The target is a chalcone isomerase domain-containing protein from Shewanella.

Target sequence: MVNMGYSVVNRTILLTVFMFSAACLAQEGPVEELTDTIPPNPTPDLPSTVDAQVEQSFAASVASFQEVGRGEMQWWWFTLYRARLLTPDGAYRQGQYPLVLDIEYYQDIPSSRLLEATLDQWQHLGLDDNRQLLWQTTLSELWPDVTEGDKLSLKVMSPQVSQFYFNGKPLSKAMPAGFSDDFLSIWLSDQTSRPDLRKQLLGEVACDC

Starting minibinder: KTDRELIQEFQADFLAEMKAASPARKRELYRQFARQYHRGMEKGRIPKQLAELFREFYLLLRRMAQ

Structure prediction before any mutation:
């Protein structure tokens, strides 16, 4: 059995991302169906206003937040996502709320693989098995597949209250007490598998990203 | 395993998926790899000792996606 799980896990995640991107490609059909039957786009303002209000609601809720730092998650030279850490004053102190982890994906990733990578990181950190199972169950019902350019963000109001947003829209449920500390530890623990990314998120090392 | 062995396993698995894919899926797989390849080149992130290996792989994928 190979005990270098990081290399194997990272290789598997990258392969899965590339190989399962078809789930995101299946959307190309709608364009052909919108042809001549009057795509009534007569005043895009109304539909745009609804979508803009949803995106503005999240963006407005964090508009006064300032960036602590940003970094890229890389495997070899591939960039999987860019992450930013935001707080109201641009400083991070453990136990200070609110804060936001804002992730923009540079690859299509099925939700099952996002979850697999998350569980691997919790196993690396030694998170309690019962908590891993609880979070796995919660996330498996919640997270969508992501495509390149999608944003998945966690806004944390307190240790007991946090909410995922996908492309500016809140996901169907807020996360239970204790989730956000376990989730953020993937990036912010001293034992993170990616200490260079941690330094970038904390603003200790600049990232041109 | 060495980095070269890991890369060879990655490339073999990727090629197997490309060969099994529909033409539309081949094109999307190629576009995603190509964006990463070009980004890696632009940022100077591709190690010099691997550059020829990944360049040859990129060109192969491009041909398969045509």
């Amino acid at each position: 059995m190979v005990n270098m799980g990081y290399s194997v896990v990272n290789r598997t995640i990258l392969l899965t991302v590339f190989m399962f991107s078809a789930a995101c490609l299946a959307q190309e059909g709608p364009v052909e169906e919108l042809t001549d039957t009057i795509p009534p786009n007569p005043t895009p303002d109304l539909p745009s206003t609804v979508d803009a209000q949803v995106e503005q609601s999240f963006a407005a809720s964090v508009a006064s937040f300032q960036e602590v730092g940003r970094g890229e998650m890389q495997w070899w030279w591939f960039t999987l996502y860019r992450a930013r850490l935001l707080t109201p004053d641009g400083a991070y102190r453990q136990g200070q709320y609110p804060l936001v982890l804002d992730i923009e994906y540079y690859q299509d990733i099925p939700s099952s693989r996002l979850l697999e990578a998350t569980l691997d990181q919790w196993q690396h950190l030694g998170l309690d098995d019962n908590r891993q199972l609880l979070w796995q169950t919660t996330l498996s019902e919640l997270w969508p597949d992501v495509t390149e350019g999608d944003k998945l963000s966690l806004k944390v109001m307190s240790p007991q209250v946090s909410q995922f947003y996908f492309n500016g829209k809140p996901l169907s449920k807020a996360m239970p007490a204790g989730f956000s500390d376990d989730f953020l530890s993937i990036w912010l623990s001293d034992q993170t598998s990616r200490p260079d990314l941690r330094k970038q998120l904390l603003g200790e090392v600049a990232c041109d990203c | 395993k060495t980095d070269r062995e890991l890369i060879q396993e990655f490339q073999a698995d990727f090629l197997a998926e490309m060969k099994a894919a529909s033409p539309a899926r081949k094109r999307e797989l190629y576009r995603q790899f190509a964006r990463q390849y070009h980004r890696g080149m632009e940022k100077g992130r591709i190690p010099k000792q691997l550059a020829e290996l990944f360049r040859e792989f990129y060109l192969l994928l491009r041909r398969m996606a045509q």

All structures and effects here come from comparing computed predictions, not from measurements.

## Round 1

Problem: Binder Gln32, on helix 2, hydrogen-bonds to target Asp108. Would p.Gln32Tyr be an upgrade?

Solution: No, a large predicted downgrade, so the start remains the current lead. No reliable placement emerges; tyrosine may be too bulky for this polar contact.

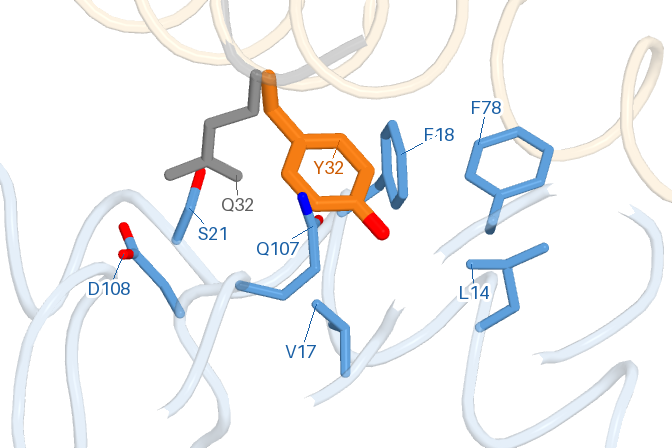
p.Gln32Tyr overlaid on the earlier pose, old side chain gray, new orange, and target residues including Asp108 blue. Dashes in these pictures mark polar contacts in a single prediction; some don't hold up in repeat predictions, and the text doesn't count them.

## Round 2

Problem: Binder Phe10 rests against target Leu14, Leu15 and Phe78, Glu17 lacks a steady partner, and Arg39 pairs with target Glu72. What consequence does p.Phe10Met/p.Glu17Tyr/p.Arg39Phe have?

Solution: Predicted binding becomes much weaker. The pose is uncertain; losing either the ring or the salt bridge could be responsible.

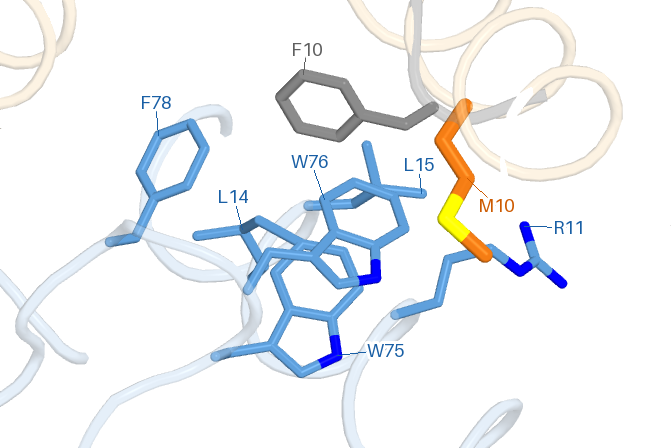
p.Phe10Met overlaid on the earlier pose, with target Leu14, Leu15 and Phe78.

## Round 3

Problem: Binder Lys43 hydrogen-bonds to the backbone of target Asp208. Does p.Lys43His weaken the interaction?

Solution: Yes, it is predicted to. The binder has no dependable placement, perhaps because histidine lacks lysine's reach and steady charge.

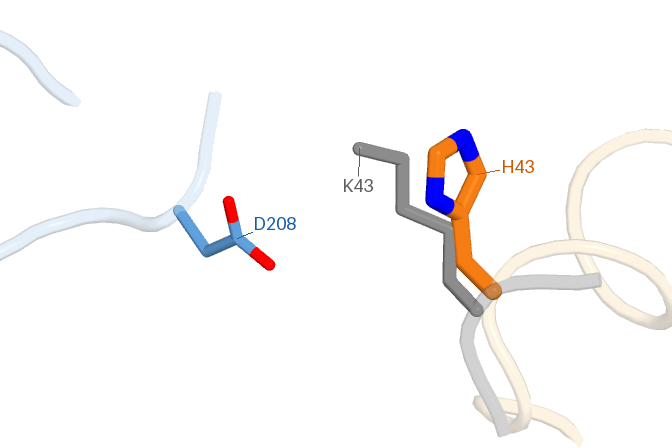
p.Lys43His with target Asp208.

## Round 4

Problem: Binder Phe10 and Lys43 make the contacts above, while Arg25 grazes target Phe20. Does p.Phe10Arg/p.Arg25Ile/p.Lys43Leu retain, exceed or fall short of the current lead's binding?

Solution: It falls far short in prediction, without a convincing pose. Putting charge into a hydrophobic patch at position 10 is one plausible cause.

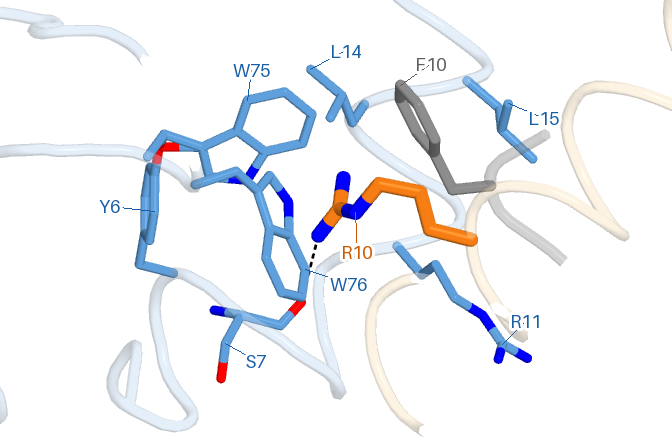
p.Phe10Arg with target Arg11, Leu14 and Leu15.

## Round 5

Problem: On binder helix 1, Leu6 touches target Arg11 and Trp76, and Phe14 touches target Phe18. Would p.Leu6Glu/p.Phe14Tyr be a stronger or weaker candidate?

Solution: Much stronger, the prediction suggests, and it becomes the current lead. The binder shifts: Glu6 hydrogen-bonds to target Thr16 and Trp75, Tyr14 meets target Val9, and binder Asp3, Pro47 and Leu50 gather around target Trp76. Both bonding and packing may help, though neither swap is tested alone.

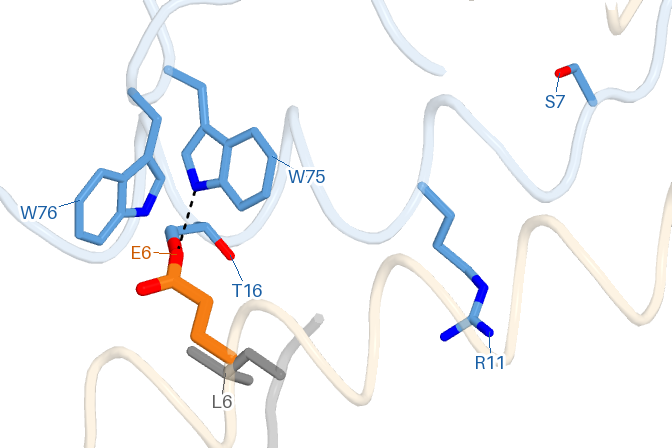
p.Leu6Glu with target Thr16, Trp75 and Trp76.

## Round 6

Problem: Binder Gln36 hydrogen-bonds to the target backbone at Thr79 and Tyr106; Phe54, on helix 3, touches target Trp77. Would p.Gln36Phe/p.Phe54Ile be an upgrade?

Solution: No, a steep predicted downgrade. Placement becomes unreliable, possibly because phenylalanine's side chain cannot supply those hydrogen bonds.

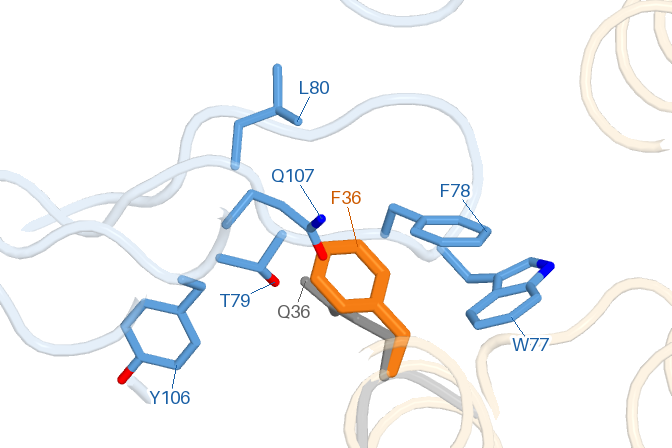
p.Gln36Phe overlaid on the earlier pose, with target Thr79 and Tyr106.

## Round 7

Problem: Binder Glu28, on helix 2, has no steady contact. What does p.Glu28Lys do to binding?

Solution: Predicted binding strengthens, and the swap is kept. Lys28 only brushes target Asp108, but reversing the charge probably relieves repulsion. In the shifted pose, binder Asp3 pairs with target Arg11, Glu6 bonds to target Trp76, and Glu9 meets target Met19.

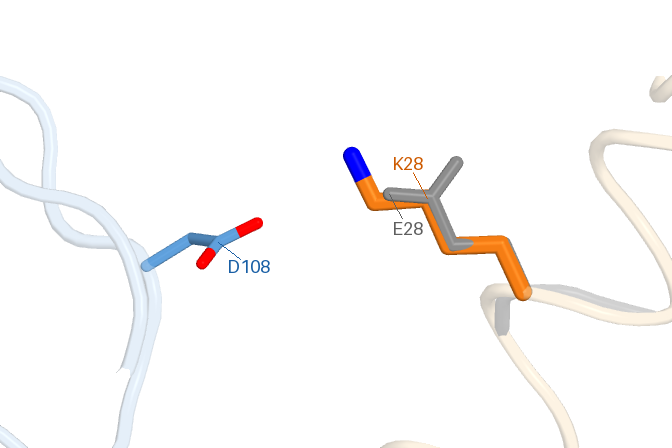
p.Glu28Lys with target Asp108, old binder overlaid on the new pose.

## Round 8

Problem: Binder Glu9 touches target Met19, Phe10 nestles among target Leu15, Phe18, Trp75 and Phe78, and loop residue Ile46 meets target Trp77. Does p.Glu9Ala/p.Phe10Tyr/p.Ile46Val weaken the interaction?

Solution: Yes, greatly, as modelled. Tyr10 and Val46 keep those partners, while Ala9 scarcely reaches its own. Burying tyrosine's hydroxyl may be costly, but the contacts hardly explain so large a drop.

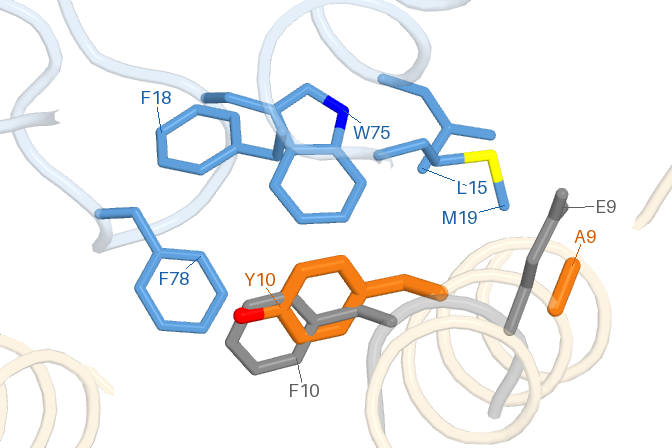
p.Phe10Tyr/p.Glu9Ala with target Phe18, Met19 and Phe78.

## Round 9

Problem: Binder Asp3 contacts target Arg11 and Trp76; Glu6 hydrogen-bonds to target Trp75 and Trp76. Does p.Asp3Ser/p.Glu6Asp retain, exceed or fall short of the current lead's binding?

Solution: It is predicted to fall short. Ser3 loses contact, and Asp6 forms a salt bridge with target Arg11 but seems too short to bond to the tryptophans.

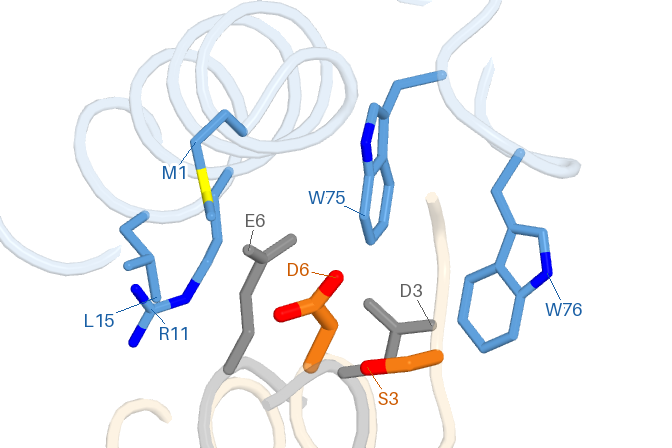
p.Glu6Asp/p.Asp3Ser with target Arg11, Trp75 and Trp76.

## Round 10

Problem: Binder Asp13 bonds to the target backbone at Phe20 and Ser21; Tyr14 leans on that phenylalanine and Arg25 grazes it. Would p.Asp13Asn/p.Tyr14Glu/p.Arg25Leu be stronger or weaker?

Solution: Weaker, by prediction. Asn13 touches target Met19, while the other new residues make only glancing contact. Binder positions 14, 17 and 29 also release target Phe20, so lost hydrophobic packing may contribute.

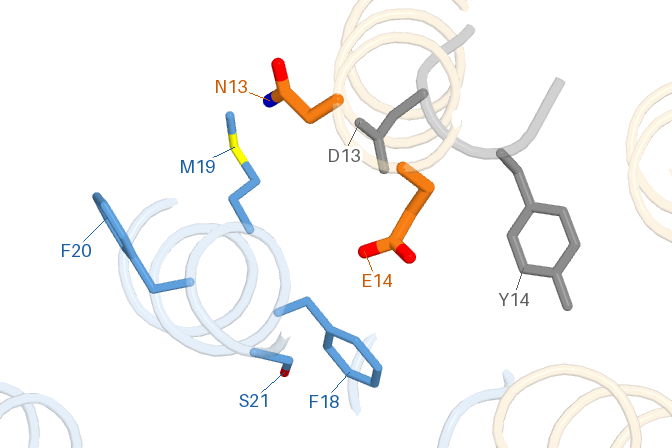
p.Asp13Asn/p.Tyr14Glu with target Phe18, Met19 and Phe20.

## Round 11

Problem: Binder Glu6 and Ile7 contact target Trp76, and Asp13 holds the target's Phe20 loop. Would p.Glu6Arg/p.Ile7Met/p.Asp13Glu be an upgrade?

Solution: No, a large computed downgrade. Met7 stays against the tryptophan, Arg6 merely skims it, and Glu13 disengages. Repulsion between binder Arg6 and target Arg11 is a plausible factor.

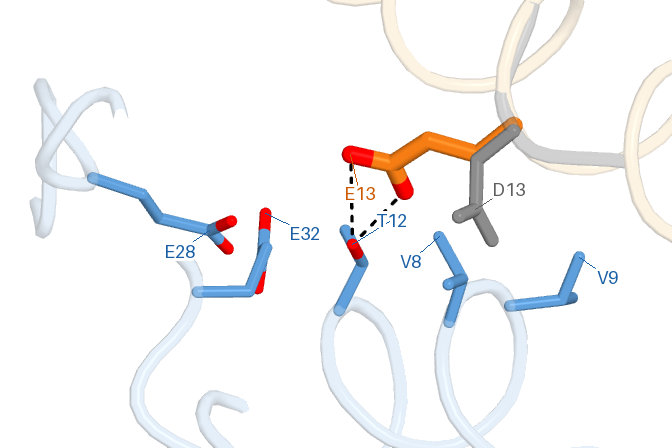
p.Asp13Glu with target Val9 and Thr12, old binder overlaid on the new pose.

## Round 12

Problem: Binder Glu9 touches target Met19, Phe33 target Trp77 and Phe78, and Leu50 target Trp76. What follows from p.Glu9Gly/p.Phe33Val/p.Leu50Ala?

Solution: Modelled binding becomes much weaker. Gly9 and Val33 lose contact, and Ala50 moves to target Trp77. Smaller side chains probably cover the aromatic patch poorly, and glycine may loosen helix 1.

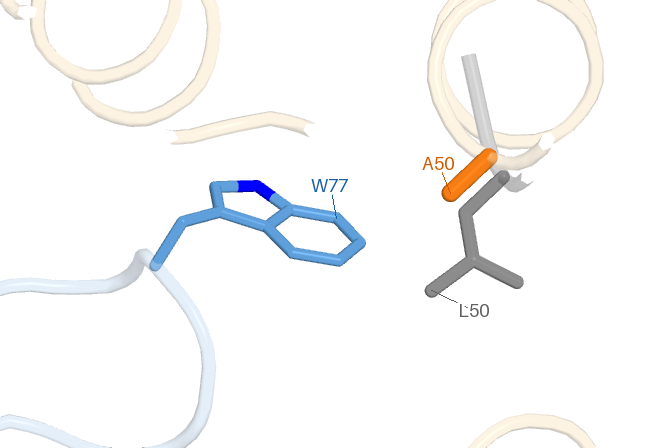
p.Leu50Ala with target Trp77, old binder overlaid on the new pose.

## Round 13

Problem: Binder Glu6 bonds to target Trp75 and Trp76, and Gln36 to target Thr79, Tyr106 and Gln107. Does p.Glu6Arg/p.Gln36Glu weaken the interaction?

Solution: Yes, sharply, in the prediction. Arg6 has no steady partner, and of its hydrogen bonds position 36 keeps only that to Thr79. Glutamate lacks glutamine's donor group, which may compound the loss at position 6.

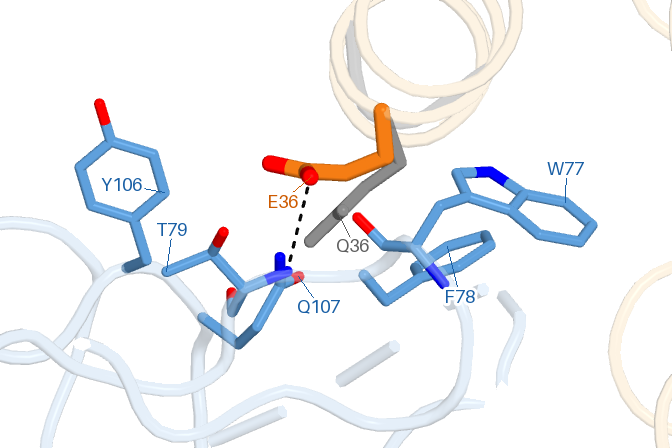
p.Gln36Glu with target Thr79, Tyr106 and Gln107, old binder overlaid on the new pose.

## Round 14

Problem: Binder Asp3 pairs with target Arg11 and, like Ile7, touches target Trp76. Does p.Asp3Trp/p.Ile7Met retain, exceed or fall short of the current lead's binding?

Solution: Predicted binding falls short. Both new residues touch target Trp76, but binder Glu6 loses its hydrogen bond there, perhaps because added bulk displaces helix 1.

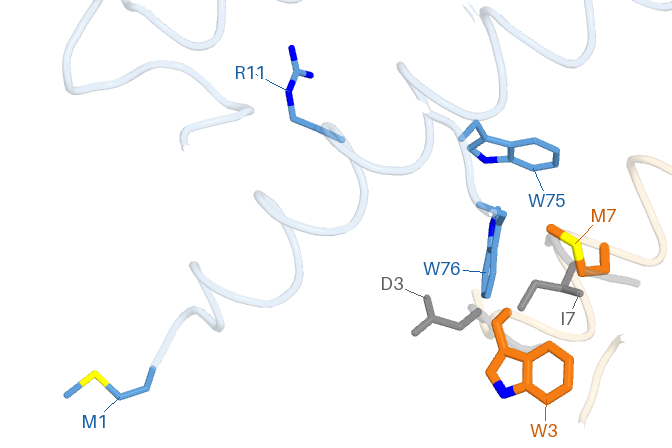
p.Asp3Trp/p.Ile7Met with target Arg11, Trp75 and Trp76.

## Round 15

Problem: Binder Asp3 contacts target Arg11 and Trp76, Asp13 the target's Phe20 loop, and Phe54 target Trp77 and Phe78. Would p.Asp3Pro/p.Asp13Asn/p.Phe54Val be stronger or weaker?

Solution: Stronger, the prediction suggests, making it the current lead. Pro3 rests on target Trp76, Val54 on target Trp77, and Asn13 only grazes target Phe20. Binder Glu6 and Ile7 gain tryptophan packing. Proline may suit the helix's first turn, but no single swap can take credit.

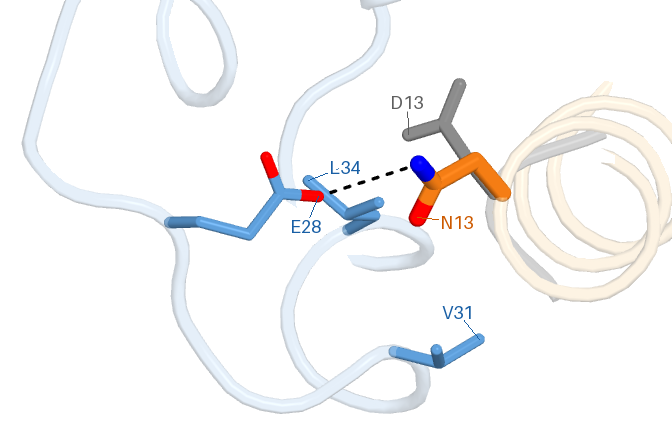
p.Asp13Asn with target Glu28, Val31 and Leu34, old binder overlaid on the new pose.

## Round 16

Problem: Binder Glu6 now bonds to target Arg11, Trp75 and Trp76, while Phe10 and Phe33 touch target Phe78. Would p.Glu6Leu/p.Phe10Tyr/p.Phe33Ile be an upgrade?

Solution: No, a predicted downgrade. Ile33 keeps its partner, but Leu6 disengages and Tyr10 loses target Leu15 and Phe18, suggesting a poorer fit along helix 1.

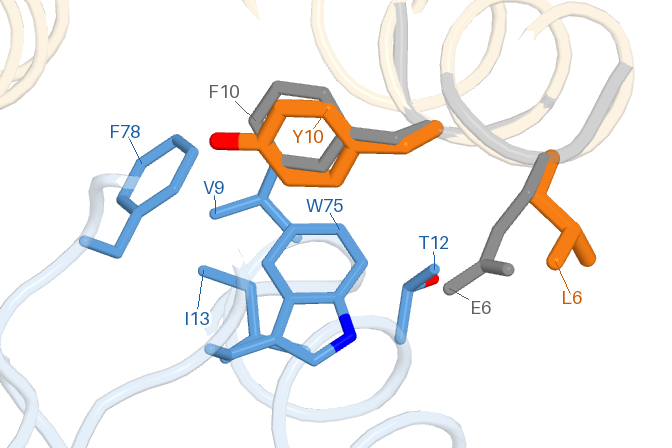
p.Phe10Tyr/p.Glu6Leu with target Trp75 and Phe78, old binder overlaid on the new pose.

## What the predictions favor

The best design combines rounds 5, 7 and 15 and is predicted to bind far better than the start.

Final sequence: KTPREEIQEFQANYLAEMKAASPARKRKLYRQFARQYHRGMEKGRIPKQLAELVREFYLLLRRMAQ

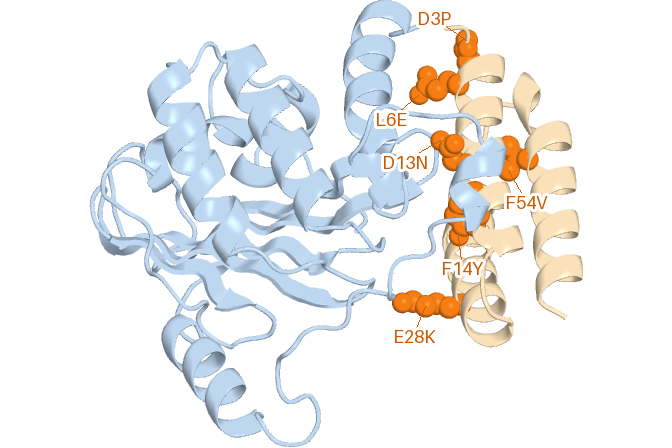
The final complex, target pale blue and binder pale orange, with side chains changed from the start as orange spheres.

The predictions favor hydrophobic cover for the target's aromatic stretch from Trp75 to Phe78: phenylalanine at binder positions 10 and 33, supported by Pro3, Ile7, Ile46, Pro47, Leu50 and Val54. Binder Tyr14, Glu17 and Leu29 cover target Phe20.

Around this core they favor glutamate at position 6, reaching target Arg11, Trp75 and Trp76, and glutamines at 32 and 36 for hydrogen bonds. Positive binder residues meet the target's acids: Lys28 with Asp108, Arg35 with Glu148, Arg39 and Arg45 with Glu72, and Lys43 with Asp208.

They disfavor tyrosine at 32 and histidine at 43. Less certainly, since these swaps came in groups, they also disfavor replacing binder Glu6, Phe10 or Gln36, or shrinking Phe33 and Leu50.